Q: The target is pyruvate kinase from Listeriaceae, possibly a single domain of it.

Target sequence: MKKAILDQVEDGKAVFLLEPNQQTWTIPQAELPAGIHEGSSVIIQGKKITLDTKTTAENKARIAAKLEQLRNKK

Starting nanobody: QLQLVESGGGLVQAGGSMRLSCAASRNLRNFEAGWHRQAPGKQRELVAKILLGVTAYADSVKGRFTISRDNTKNTVYLQMNSLKVEDTAVYYCAAEYVLLGSDYWGQGTQVTVSS

A: Every structure and binding outcome here is computed rather than measured.

Q: The first trial is V54→Q, numbering sequentially along each chain. This CDR2 valine rests against the target's helical L67, L70 and R71. Does the replacement reduce predicted affinity?

A: No, it stays about the same, so the starting design remains the baseline. Glutamine loses R71 but still meets both leucines, which may be enough.

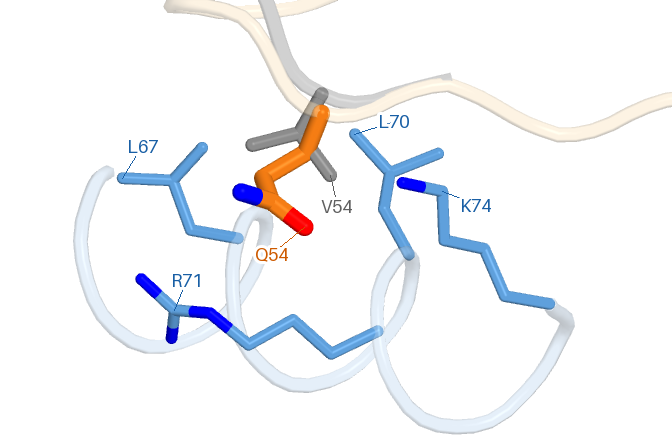
V54→Q beside target L67, L70, R71 and K74, with the old side chain gray, the new one orange and target residues blue. Each close-up shows one of several predicted models, with close polar atoms joined by dashes; some don't hold up in repeat predictions, and the text doesn't count them.

Q: In CDR1, R26 forms a salt bridge with target D7 and touches L17. Which direction does predicted binding move with R26→L?

A: Upward, making this the baseline. Leucine only grazes target Q22 and T24, but binder Y97 and Y104 now pack against Q22, suggesting an indirect gain from a shifted pose.

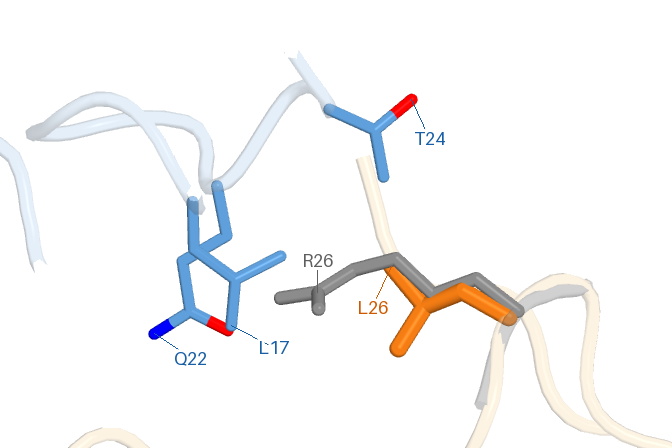
R26→L near target L17, Q22 and T24, with the old binder overlaid on the new pose.

Q: CDR3's S102 just brushes target Q22. Might S102→H be expected to bind more poorly?

A: Yes, much poorer binding is expected. No reliable pose emerges, so crowding by the ring is only a guess.

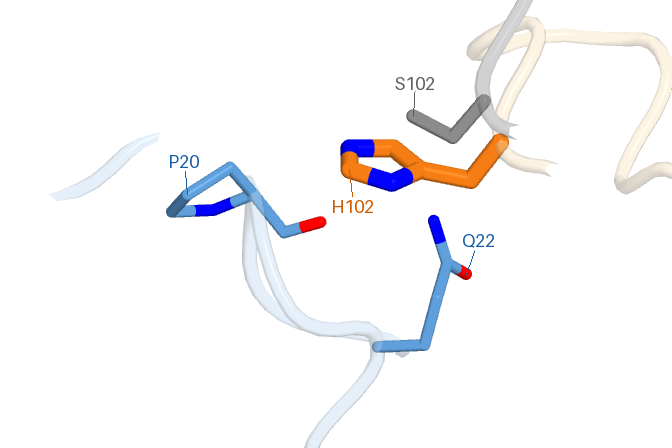
S102→H near target P20 and Q22.

Q: Binder V54 meets target L67, L70 and R71, while CDR3's L100 meets target I5, E19 and Q22. Would you keep V54→T with L100→F, or drop it?

A: Drop it; predicted binding suffers greatly. The pose is uncertain, and neither replacement can be blamed individually.

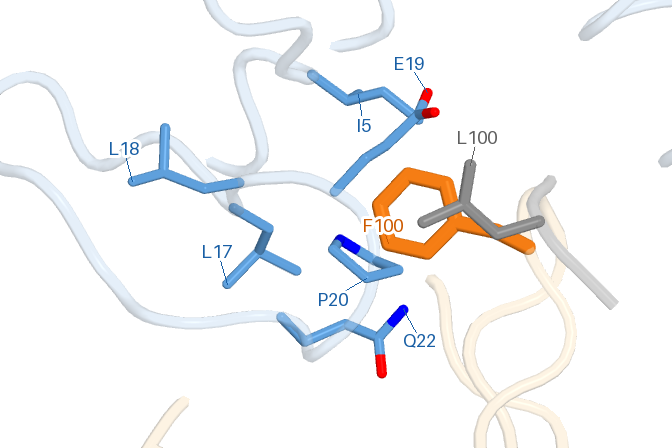
L100→F among target I5, L17, E19 and Q22.

Q: CDR3's D103 has no consistent target contact. Is D103→E affinity-enhancing, affinity-reducing or neutral?

A: Strongly affinity-reducing in the prediction, with no dependable pose. The charge is unchanged, and the contacts don't explain the loss.

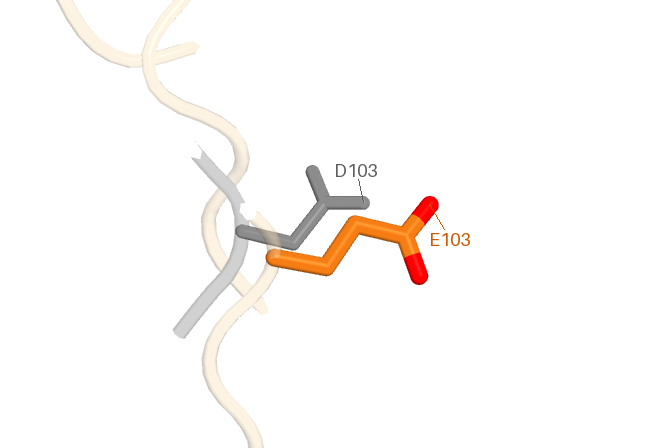
D103→E, with no target residue close enough to draw.

Q: Does L100→T, at the leucine touching target I5, E19 and Q22, reduce affinity?

A: Yes, predicted affinity falls, and the binder's placement is unclear. Smaller, more polar threonine may cover that patch less well.

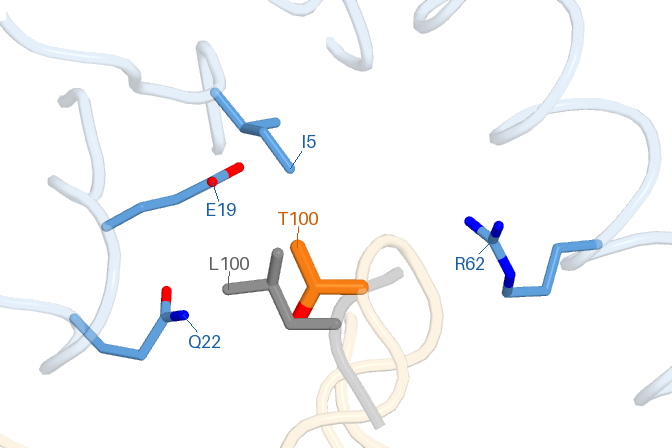
L100→T near target I5, E19, Q22 and R62.

Q: CDR1's N27 and R29 both touch target Q8, and R29 forms salt bridges with target E10 and E38. Where does binding move with N27→S plus R29→N?

A: Downward, by prediction, without a trustworthy pose. Removing a positive charge beside acidic residues could be costly, though the replacements aren't separated.

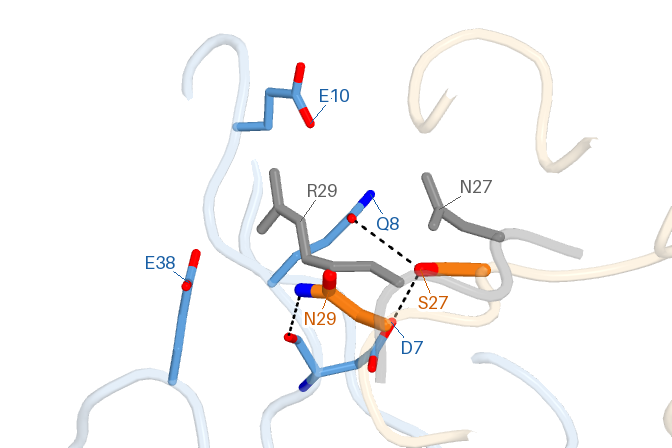
N27→S and R29→N near target D7, Q8, E10 and E38.

Q: CDR3's L99 lies against target I5, N59 and I63, with a backbone hydrogen bond to R62. Its neighbor L100 covers target I5, E19 and Q22. Might L99→I with L100→D bind more poorly?

A: Yes, poorer binding is expected, and the pose is unresolved. Aspartate might repel target E19, or isoleucine's branching might fit badly.

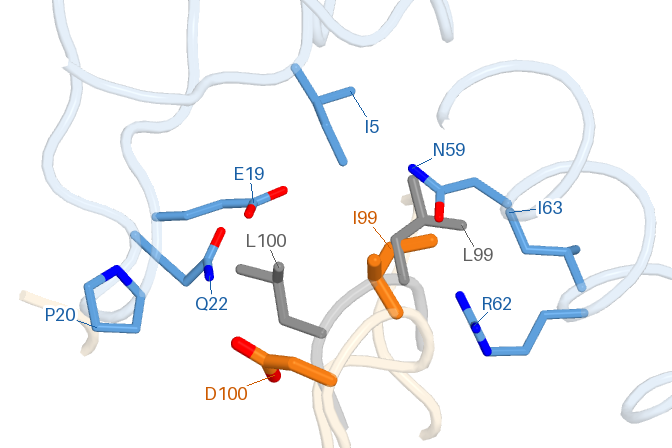
L99→I and L100→D near target I5, E19, R62 and I63.

Q: CDR1's F31 touches target L17, and CDR3's Y97 touches target L17 and Q22. Would you keep or drop F31→W with Y97→F?

A: Keep it as the baseline; predicted binding improves. W31 hydrogen-bonds to target D7 and retains L17, while F97 contacts target I5, D7 and L17. Binder N30 trades a hydrogen bond from target D7 to E38. Better coverage of these strands may help, through either replacement.

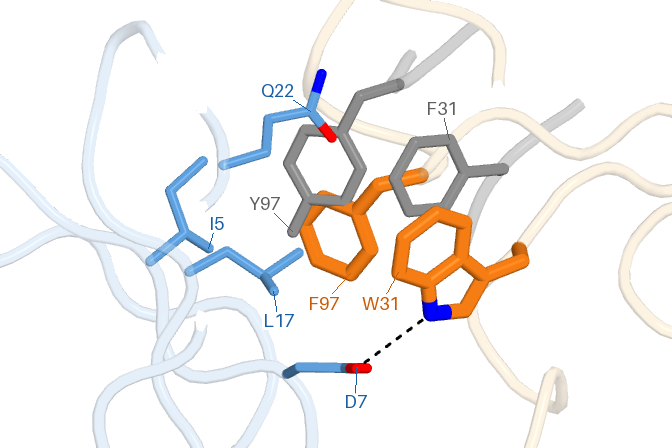
F31→W and Y97→F beside target I5, D7, L17 and Q22.

Q: CDR1's N30 now hydrogen-bonds to target E38 and the backbone of D7. How would you classify N30→F?

A: Affinity-reducing, as modelled. The ring lies against target D7, E38, G39 and I63, but those hydrogen bonds vanish, and binder F97, V98 and L99 each lose some packing. Here the losses apparently outweigh the gains.

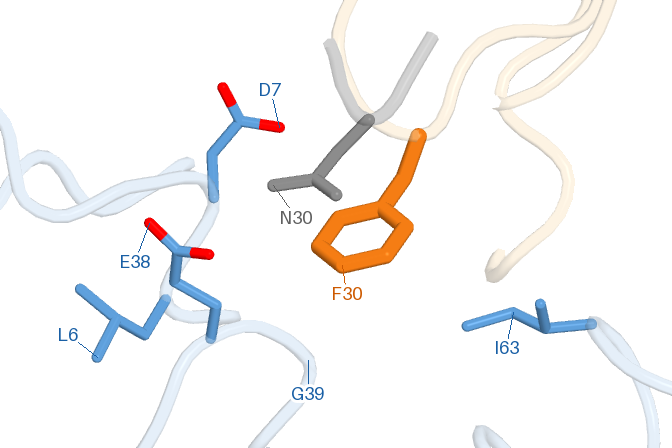
N30→F near target D7, E38, G39 and I63.

Q: Binder N30 retains those bonds in the baseline. L99 touches target I5, N59, R62 and I63, and L100 touches target I5, L17, E19 and Q22. Does combining N30→F, L99→F and L100→F reduce affinity?

A: No, it raises predicted affinity and becomes the baseline. F30 meets target E38 and G39, and F99 keeps most of leucine's contacts. F100 spreads across target I5, L18, E19, P20 and Q22, with a backbone hydrogen bond to Q22. Both N30→F and L100→F appear in earlier losing variants, so their value probably depends on their neighbors.

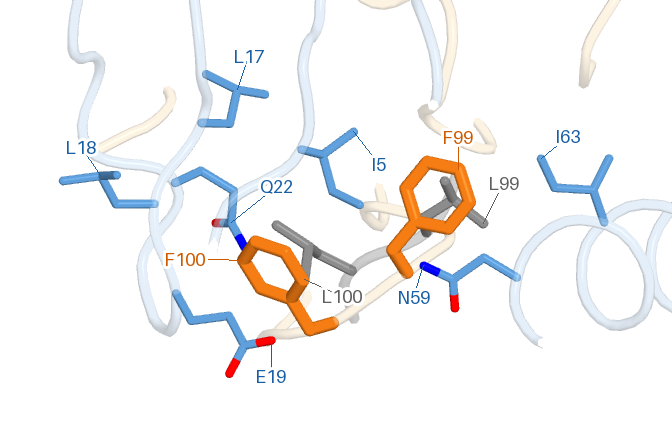
L99→F and L100→F among target I5, L18, E19, Q22, N59 and I63.

Q: CDR3's E96 skims target K66, while F99 sits against target I5, N59 and I63. Which way does binding move with E96→D plus F99→G?

A: Sharply downward, in the prediction. D96 gains a salt bridge with target K66, but G99 scarcely reaches the target and loses the backbone bond to R62. Lost packing and a floppier loop are plausible causes.

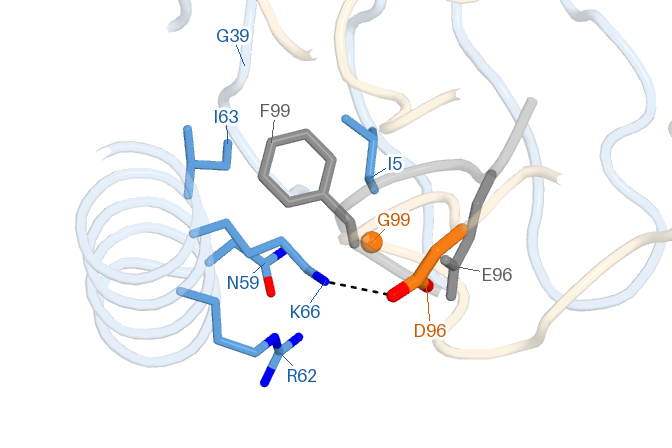
E96→D and F99→G near target I5, N59, R62, I63 and K66.

Q: Binder W31 now touches target Q22, and F100 covers target I5 and the stretch around P20. Might W31→H with F100→I bind more poorly?

A: Yes, weaker binding is expected. H31 hydrogen-bonds to target Q22, but I100 retains only E19, suggesting that the smaller side chains cover too little.

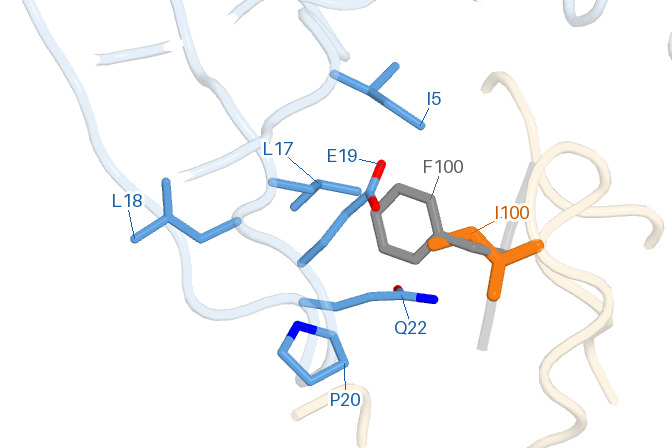
F100→I near target I5, L18, E19, P20 and Q22.

Q: Binder R29 pairs with target E38, while F99 and F100 both lean on target I5. Would you keep R29→N, F99→V and F100→Y together?

A: Drop them; predicted binding suffers badly. N29 bonds to target D7's backbone, V99 retains target N59 and R62, and Y100 meets target E19, P20 and Q22. Losing the salt bridge and the I5 packing may both matter.

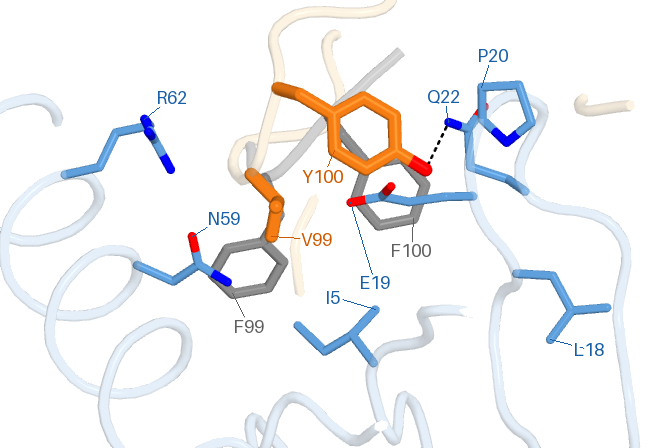
F99→V and F100→Y near target I5, E19, P20, Q22 and N59.

Q: CDR2's Y57 grazes target K74, CDR3's V98 touches target I63 and K66, and F100 spans its patch beside target I5. How would you classify Y57→G with V98→L and F100→M?

A: Affinity-reducing, by prediction. G57 still grazes K74, and L98 adds a backbone bond to target R62, but M100 holds only target E19 and P20. That shrunken footprint may contribute, as may lost CDR1 contacts.

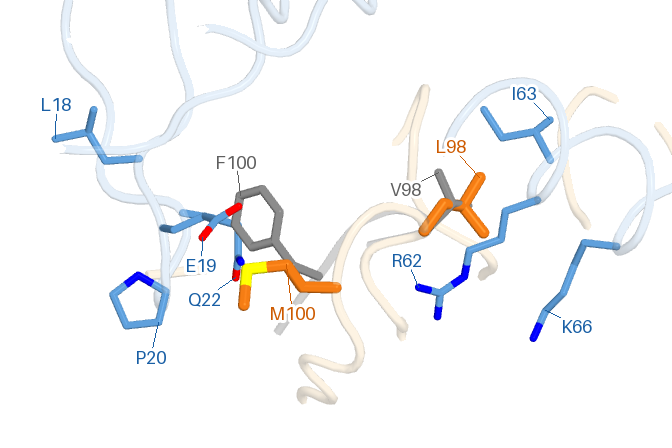
V98→L and F100→M near target E19, P20, R62, I63 and K66.

Q: Binder S102 still only brushes target Q22. Does S102→Y reduce affinity?

A: Yes, predicted affinity drops steeply. Tyrosine packs against Q22, while binder W31 and F97 lose that contact and F100 loses target L18. Together with the histidine result, this suggests that a ring here crowds its neighbors.

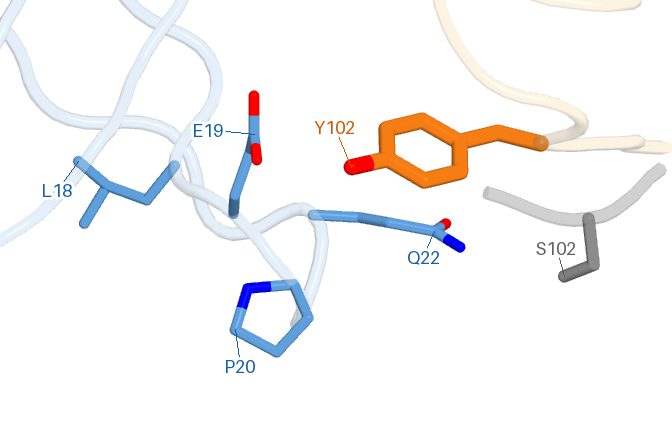
S102→Y beside target L18, E19, P20 and Q22.

Q: Binder R29 has its salt bridge with target E38, and F97 touches target I5, L17 and Q22. Which direction does binding move with R29→K plus F97→Y?

A: Upward, as predicted, giving a new baseline. K29 preserves the salt bridge, while Y97 keeps the ring's contacts and adds packing and a hydrogen bond with target D7. Binder E32 also pairs with target K66. The restored hydroxyl plausibly helps, though its effect isn't isolated.

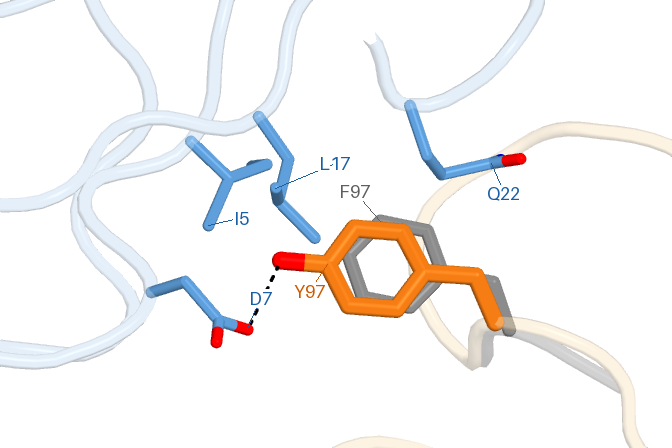
F97→Y beside target I5, D7, L17 and Q22.

Q: Which design is best overall?

A: That baseline, predicted to bind far better than the start. It carries R26→L, R29→K, N30→F, F31→W, L99→F and L100→F.

Its sequence: QLQLVESGGGLVQAGGSMRLSCAASLNLKFWEAGWHRQAPGKQRELVAKILLGVTAYADSVKGRFTISRDNTKNTVYLQMNSLKVEDTAVYYCAAEYVFFGSDYWGQGTQVTVSS

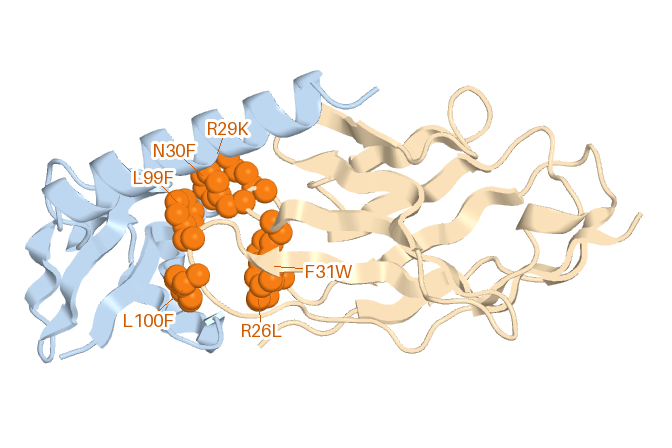
The final complex, with the target pale blue, the binder pale orange and side chains that differ from the start as orange spheres.

Q: What does this target want from a binder?

A: The predictions favor an aromatic CDR3 gathered around target I5: Y97 reaching target D7 and L17, F99 against target N59 and I63, and F100 across the target's loop at P20. Aliphatic CDR2 residues L51, L52 and V54 cover the target helix around L67 and L70, though glutamine is tolerated at 54.

In CDR1, they favor leucine over arginine at 26, a positive charge at 29 facing target E38, and tryptophan at 31, with E32 pairing with target K66. F30 is favored only alongside F99 and F100.

They disfavor rings at binder position 102, glutamate at 103, and variants that shrink 99 or 100, although most of those carry other replacements too.